# Fitting a nanobody to a winged helix-turn-helix domain

The nanobody in this tutorial covers a patch of helices, with adjoining loops and strands, on a winged helix-turn-helix domain-containing protein from Hyphomicrobiales. The surface mixes hydrophobic, polar and charged side chains.

Target sequence: MPTTYAFGPFRLDVDGQLLFRHSELLPLGGRAVGLLHLLIQNAGQVVSKDVLIETAWSGLVVEESNLSVQIAALRRSLSVEKGADCWIETLARRGYRYIGPEASKLGSEPVHTPPLIMPKKPSIAVLPFDNLSDDPQQEYVARASSKTSL

Starting nanobody: QVQLQESGGGLVQAGGSLRLSCAASGRSIKIYSVGWFRQAPGKEREFVAAISGLGGTTKYVDSVKGRFTISRDNSKNTVYLEMNSLKPEDTAVYYCGAILNLSRTSPSPREYDYWGQGTQVTVSS

Predicted structure:
């Protein structure tokens, strides 16, 4: 299940790149979803333009005007809720800050989550023929013991 | 989203040194705070060290202060744990975890959303 965040009447599905208000899907591009994700996770803190650009355009050289276009699109989508466009605050020459309702993580464990017998820690009780000695420890992870969604 | 892979574990004598790497792919590691945790058999995953995003603020559990150093190299998209003066009680599987927060160096594994598969560190007497 994708990670979902709730803030005020909104829900952000990060992996699905979707923004909802109550149950209504709102228009928002994937780059703006990435920006919103970073901003709500750093609520109250100024996030610099460089960090925001790295988040939305990782590995690409882009103009700052590309960032301001995405921020404007984000504000327009939020504006369906009165006053929510103001939750993204501009700080001249510094960057942007989220000052809206605190975001909380939702639905990180869907109904079909792995059984309780798949602990969060890797299981190393089984030592198969696989090469475990001098290699990086990534191969000691037993099959099916990692419970990331299957 | 970000994928993490630990490396650098192995067998070392007490008093020895190892450097663990937490290599990130998919997204830049610099937008995450990263923590190292360790888990010995039969024990809960315990905090070792964390480093904040861009600022590089660090936090350590008391038992490793002065012996372990966490650092990041954003150009290599990697966070390191330099472990010196290793002791048998440092024996564990070491995991790196990440949270999309530039300043939080949390000791709680529950706050971390992304995890690597772990690397074994064994310190012999």
């Amino acid at each position: 299940m994708p990670t979902t965040y709730a803030f005020g009447p909104f829900r952000l599905d990060v992996d699905g790149q979707l923004l909802f208000r109550h149950s209504e899907l709102l228009p928002l591009g994937g780059r703006a979803v990435g920006l919103l994700h970073l901003l709500i996770q750093n609520a109250g803190q100024v996030v610099s333009k460089d960090v925001l650009i790295e988040t939305a355009w990782s590995g690409l050289v882009v103009e700052e005007s590309n960032l301001s276009v995405q921020i404007a699109a984000l504000r327009r989508s939020l504006s369906v809720e009165k006053g929510a466009d103001c939750w993204i605050e501009t700080l001249a020459r510094r960057g942007y800050r989220y000052i809206g309702p605190e975001a909380s993580k939702l639905g990180s464990e869907p109904v079909h989550t792995p059984p309780l017998i798949m602990p969060k820690k890797p299981s190393i009780a089984v030592l198969p023929f696989d090469n475990l000695s001098d290699d990086p420890q990534q191969e000691y992870v037993a099959r099916a013991s990692s419970k990331t969604s299957l | 989203q970000v994928q993490l892979q630990e490396s650098g574990g192995g067998l070392v004598q007490a008093g020895g040194s190892l450097r663990l790497s937490c290599a990130a792919s998919g997204r830049s590691i610099k937008i995450y705070s990263v923590g190292w945790f360790r888990q010995a058999p039969g024990k809960e995953r315990e905090f070792v060290a964390a480093i904040s995003g861009l600022g590089g603020t660090t936090k350590y559990v008391d038992s490793v202060k002065g012996r372990f150093t966490i650092s990041r190299d954003n150009s290599k998209n990697t966070v390191y744990l330099e472990m010196n003066s290793l002791k048998p009680e440092d024996t564990a599987v070491y995991y790196c975890g990440a949270i999309l927060n530039l300043s939080r160096t949390s000791p709680s594994p529950r706050e971390y959303d992304y995890w690597g598969q772990g690397t074994q560190v064994t310190v012999s007497s």

Residues are numbered sequentially along each chain, without an antibody numbering scheme. All structures and changes in binding here come from computation, not measurement.

At the start, the binder's CDR1 loop lies against target E54 and T55, and CDR2 meets target V51. CDR3 covers target residues from H37 to V51 and also reaches K105. Each design makes one or more substitutions in the binder, starting from the running best, and is compared with it.

## CDR1 and CDR3 against the helices

What does I31→P do in CDR1?

Prediction: The design is expected to be a stronger binder and becomes the running best. Proline rests on target T55 as isoleucine did, but the binder shifts. Its L100 now reaches target T55, its L102 reaches target L38, and its R110 makes a backbone hydrogen bond to target K105, while binder N101 loses its bond to the backbone of target Q41. Proline may restrain the loop in a way that seats CDR3 better.

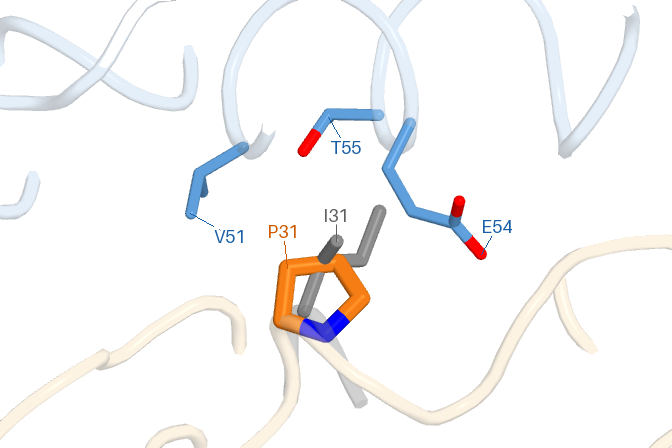
I31→P near target V51, E54 and T55, with the old binder laid onto the new pose, the old side chain gray, the new one orange and target residues blue. Dashes in these pictures mark polar contacts in a single prediction; the text counts only contacts that most of the models share.

How does the complex respond to L102→V in CDR3?

Prediction: This substitution is predicted to weaken binding, so leucine stays. Valine keeps the backbone hydrogen bond to target N42 but gives up leucine's packing against target L38, N42, V47 and V51, and the pose moves. It is probably too short to fill this largely hydrophobic patch.

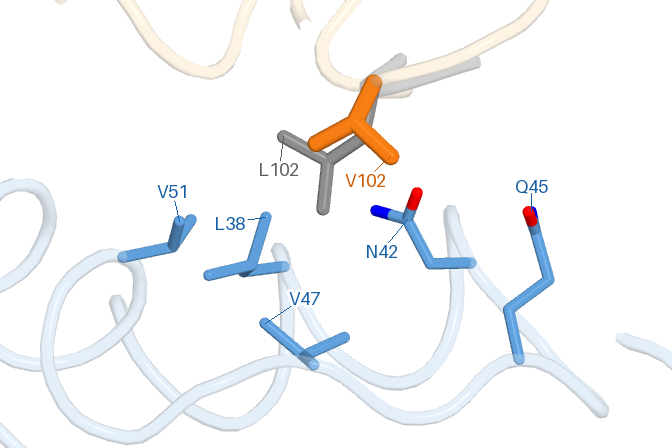
L102→V among target L38, N42, Q45, V47 and V51.

## The base of CDR3

What follows from D113→H?

Prediction: Histidine is predicted to destabilize the complex greatly and is dropped. Aspartate lies against target T3, hydrogen-bonds to Y5 and forms a salt bridge with K105. In a shifted pose, histidine bonds to target T3 and touches V14, which apparently cannot make up for losing the Y5 bond and the charge pair.

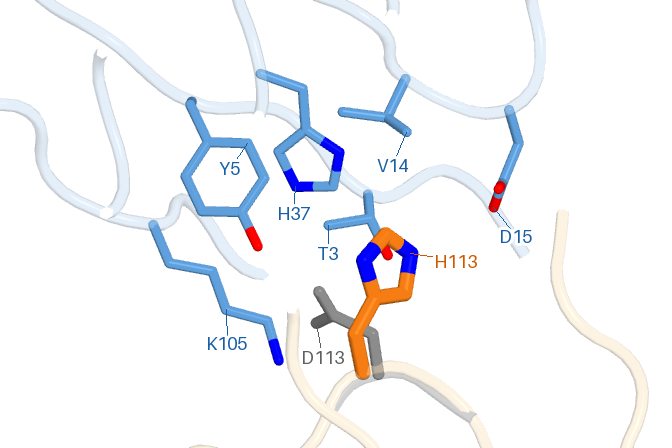
D113→H with target T3, Y5, V14 and K105.

And what about Y114→G, one position along?

Prediction: Binding is expected to stay about the same, and the running best keeps tyrosine. The ring only grazes target V14 and D15, and glycine makes no lasting contact, suggesting that this side chain adds little. The pose shifts and several other CDR3 contacts change, with no clear net effect.

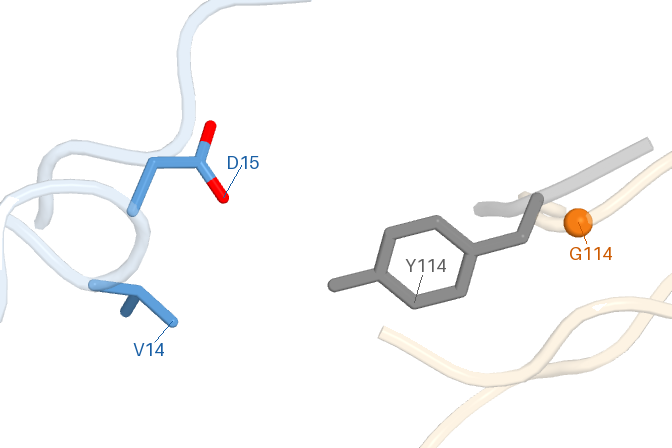
Y114→G beside target V14 and D15.

## CDR3 around target Q41 and N42

What is the effect of N101→V?

Prediction: Valine is predicted to strengthen binding and joins P31 in the running best. Both side chains just brush target Q41 and N42, so the contacts do not explain the gain. One possibility is that a β-branched residue favors the loop's bound shape.

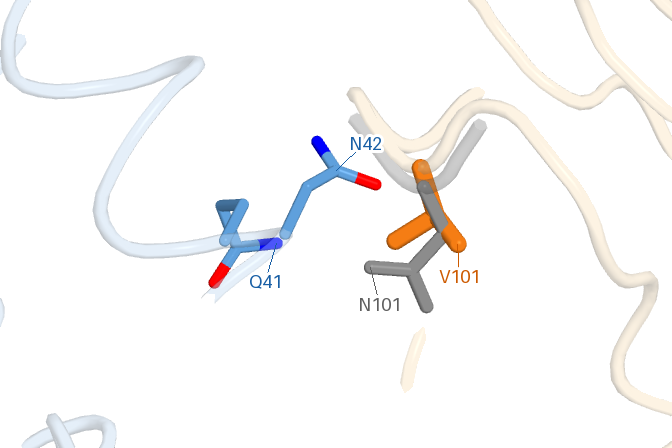
N101→V next to target Q41 and N42.

How does the neighboring substitution L100→Y fare?

Prediction: This design is expected to be a much weaker binder and is set aside. Leucine nestles against target H37, L38 and T55 and makes a backbone hydrogen bond to N42. With tyrosine, the binder cannot be placed reliably, perhaps because the large ring does not fit between those residues.

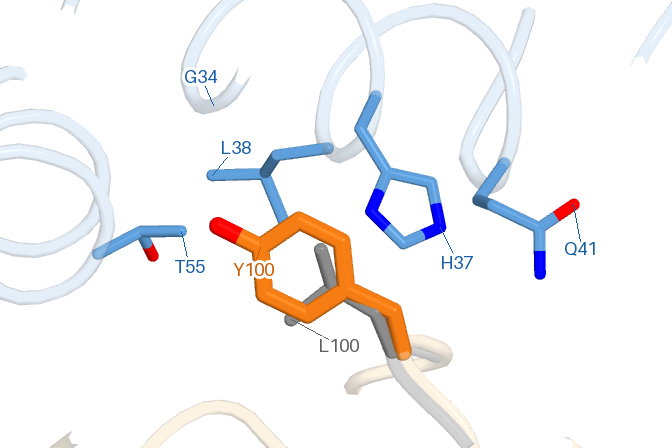
L100→Y laid onto the earlier design's pose, near target H37, L38, Q41 and T55.

## Along CDR3 to its base

What happens with Y112→F, which removes a hydroxyl group?

Prediction: The substitution is predicted to weaken binding sharply, and tyrosine stays. Binder Y112 has no persistent contact with the target, yet the variant has no dependable bound arrangement. Interface contacts cannot account for this; the hydroxyl may help hold CDR3 in shape.

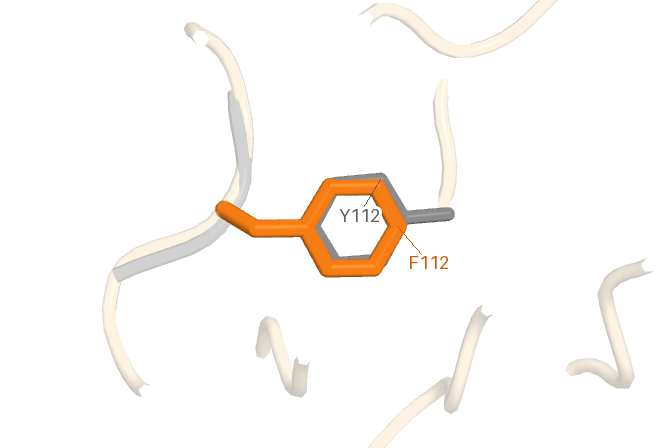
Y112→F laid onto the earlier design's pose, with no target residue near enough to draw.

What comes of pairing V101→E with Y114→T?

Prediction: Together they are predicted to destabilize the complex severely, and neither is kept. Glutamate presses against target Q41 and hydrogen-bonds to it, and binder I99 also meets that residue. Threonine, however, loses tyrosine's light contacts with target T3, V14, D15 and H37, and binder R110 loses its backbone bond to target K105. The earlier tolerance of glycine at 114 casts suspicion on the glutamate, but neither substitution is tested alone.

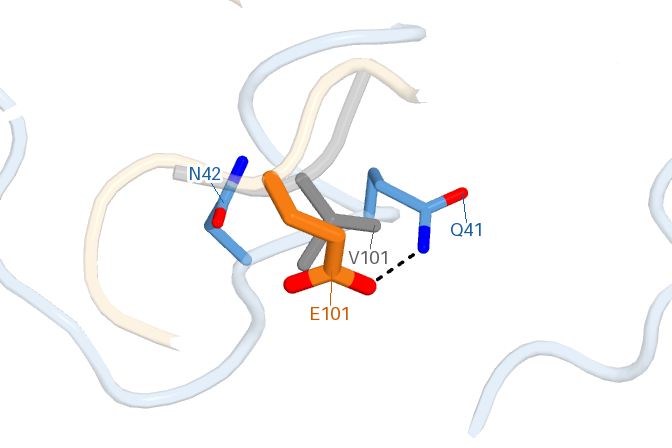
V101→E beside target Q41 and N42.

How does the binder take Y112→D?

Prediction: A far weaker binder is expected, so the running best stands. The substitution removes no stable target contact, but the binder's placement again becomes uncertain. Since neither a bare ring nor a small acidic group replaces tyrosine, the loop may need ring and hydroxyl together.

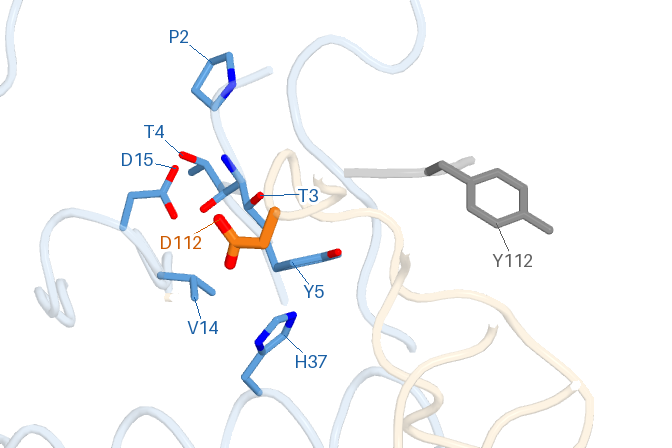
Y112→D laid onto the earlier design's pose, near target residues including T3, Y5, D15 and H37.

What does D113→V do?

Prediction: Valine is predicted to weaken binding, and aspartate remains. Valine sits against target T3 and K105 but can form neither the salt bridge nor the hydrogen bond to target Y5. Binder P31 also loses its packing with target T55. As with histidine, nearness seems a poor substitute for the carboxylate's polar interactions.

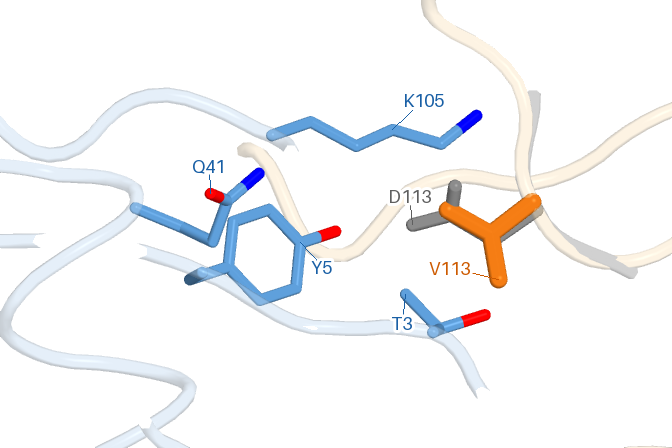
D113→V with target T3, Y5, Q41 and K105.

## The rim around the hydrophobic patch

What results from G53→A in CDR2 together with S103→Y in CDR3?

Prediction: The pair is predicted to stabilize the complex, and both enter the running best. Binder position 53 has no sustained target contact before or after. At 103, serine's hydrogen bond to target Q45 gives way to tyrosine lying against the same residue. The broader surface may help, or alanine may stiffen CDR2, but their contributions cannot be separated.

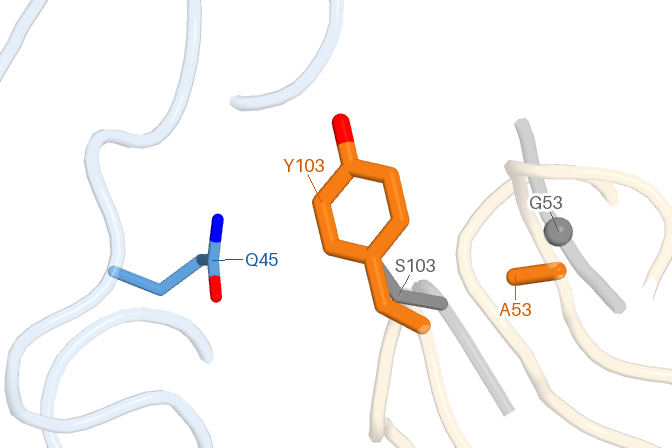
S103→Y and G53→A, with target Q45.

How do R27→Y in CDR1 and L54→Y in CDR2 work out together?

Prediction: The design is expected to be a weaker binder and is not carried forward. Binder position 27 no longer holds a positive charge near target R31 and instead skims S58, while binder Y54 meets target V51 more fully than leucine did. But the pose shifts: binder K30 gains a salt bridge to target E54, and binder S28 loses both its hydrogen bond and its packing there. That loss may outweigh the gains, though it cannot be assigned to either substitution.

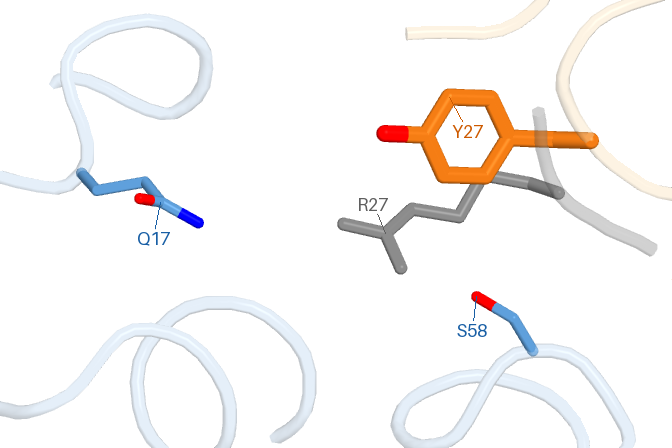
R27→Y near target Q17 and S58.

What if P31→I restores the starting residue in CDR1?

Prediction: The reversal is predicted to weaken binding, so proline is retained. Isoleucine lies more closely against target E54 and T55, which proline by now touches only lightly. Yet binder S28 loses its hold on target E54, and binder L100 leaves target T55. In both directions, then, proline appears to help through the contacts it lets other residues make.

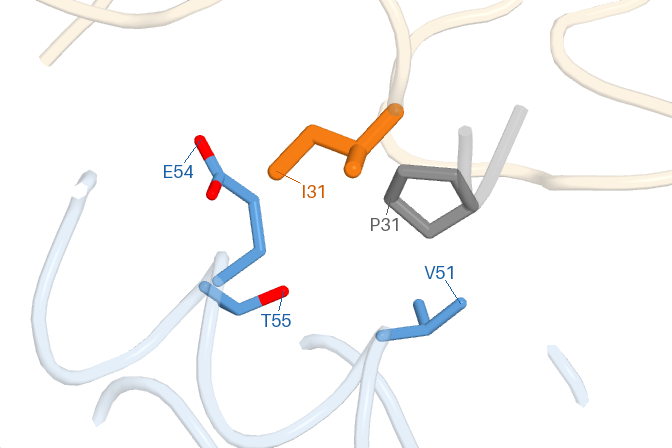
P31→I near target V51, E54 and T55.

## CDR3 on the helix bearing target H37 and Q41

How does L100→F affect the complex?

Prediction: It is predicted to destabilize the complex greatly, and leucine stays. Phenylalanine still meets target H37, L38 and T55, but the pose moves and the backbone bond to target N42 disappears. Binder R110 loses its bond to target K105, and binder D113 parts from target T3 and Y5, although binder K30 gains a salt bridge with target E54. As with tyrosine, the ring is probably too bulky.

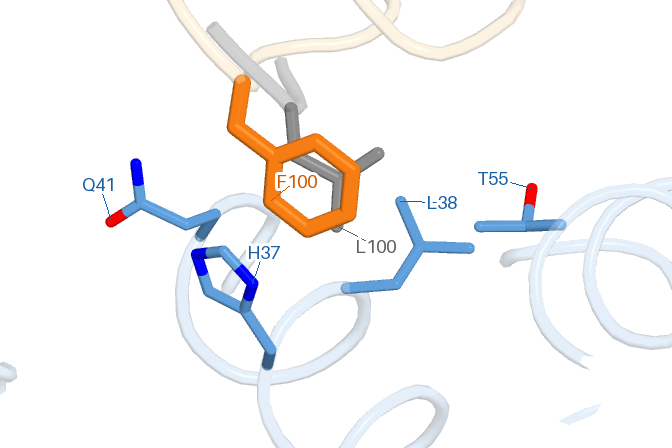
L100→F among target H37, L38, Q41 and T55.

What is the result of V101→T?

Prediction: Binding is predicted to be essentially unchanged, and the running best keeps valine. Although the pose shifts, threonine makes the same glancing contact with target Q41 and N42. Both residues are small and β-branched, which fits the idea that shape matters more than polarity here.

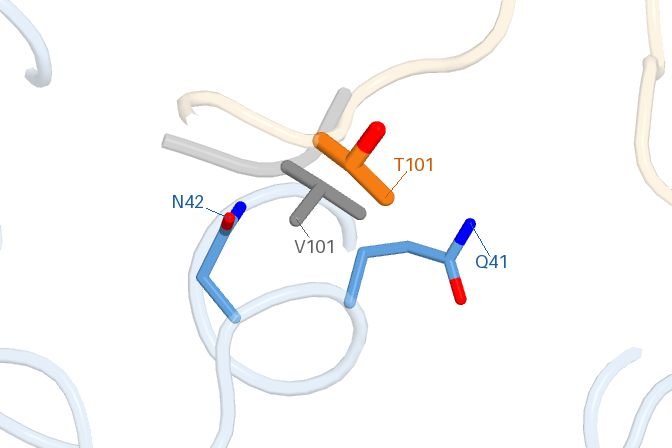
V101→T next to target Q41 and N42.

## The whole interface

The best design overall carries I31→P, G53→A, N101→V and S103→Y. It is expected to be a much stronger binder than the starting nanobody, and its interface is modelled with confidence.

Final nanobody: QVQLQESGGGLVQAGGSLRLSCAASGRSIKPYSVGWFRQAPGKEREFVAAISALGGTTKYVDSVKGRFTISRDNSKNTVYLEMNSLKPEDTAVYYCGAILVLYRTSPSPREYDYWGQGTQVTVSS

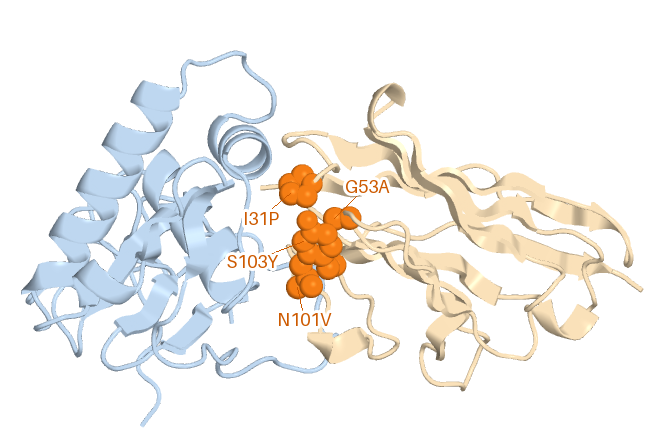
The final complex, with the target pale blue, the binder pale orange and side chains that differ from the start as orange spheres.

The predictions favor a binder anchored by two CDR3 leucines: L100 against target H37, L38 and T55, and L102 against target L38, V47 and V51, each with a backbone hydrogen bond to target N42. They also favor aspartate at binder position 113, to pair with target K105 and bond to Y5. At the rim, binder S28 holds target E54, and the backbone bond from binder R110 reaches target K105.

In supporting positions, the predictions prefer proline at 31, a small β-branched residue at 101 and tyrosine at 112, with A53 and Y103 favored as a pair. They argue against aromatic rings at 100, a shorter side chain at 102, and loss of the tyrosine at 112 or the carboxylate at 113. The combinations of E101 with T114 and Y27 with Y54 are also disfavored: each adds local contacts while losing others elsewhere in the interface.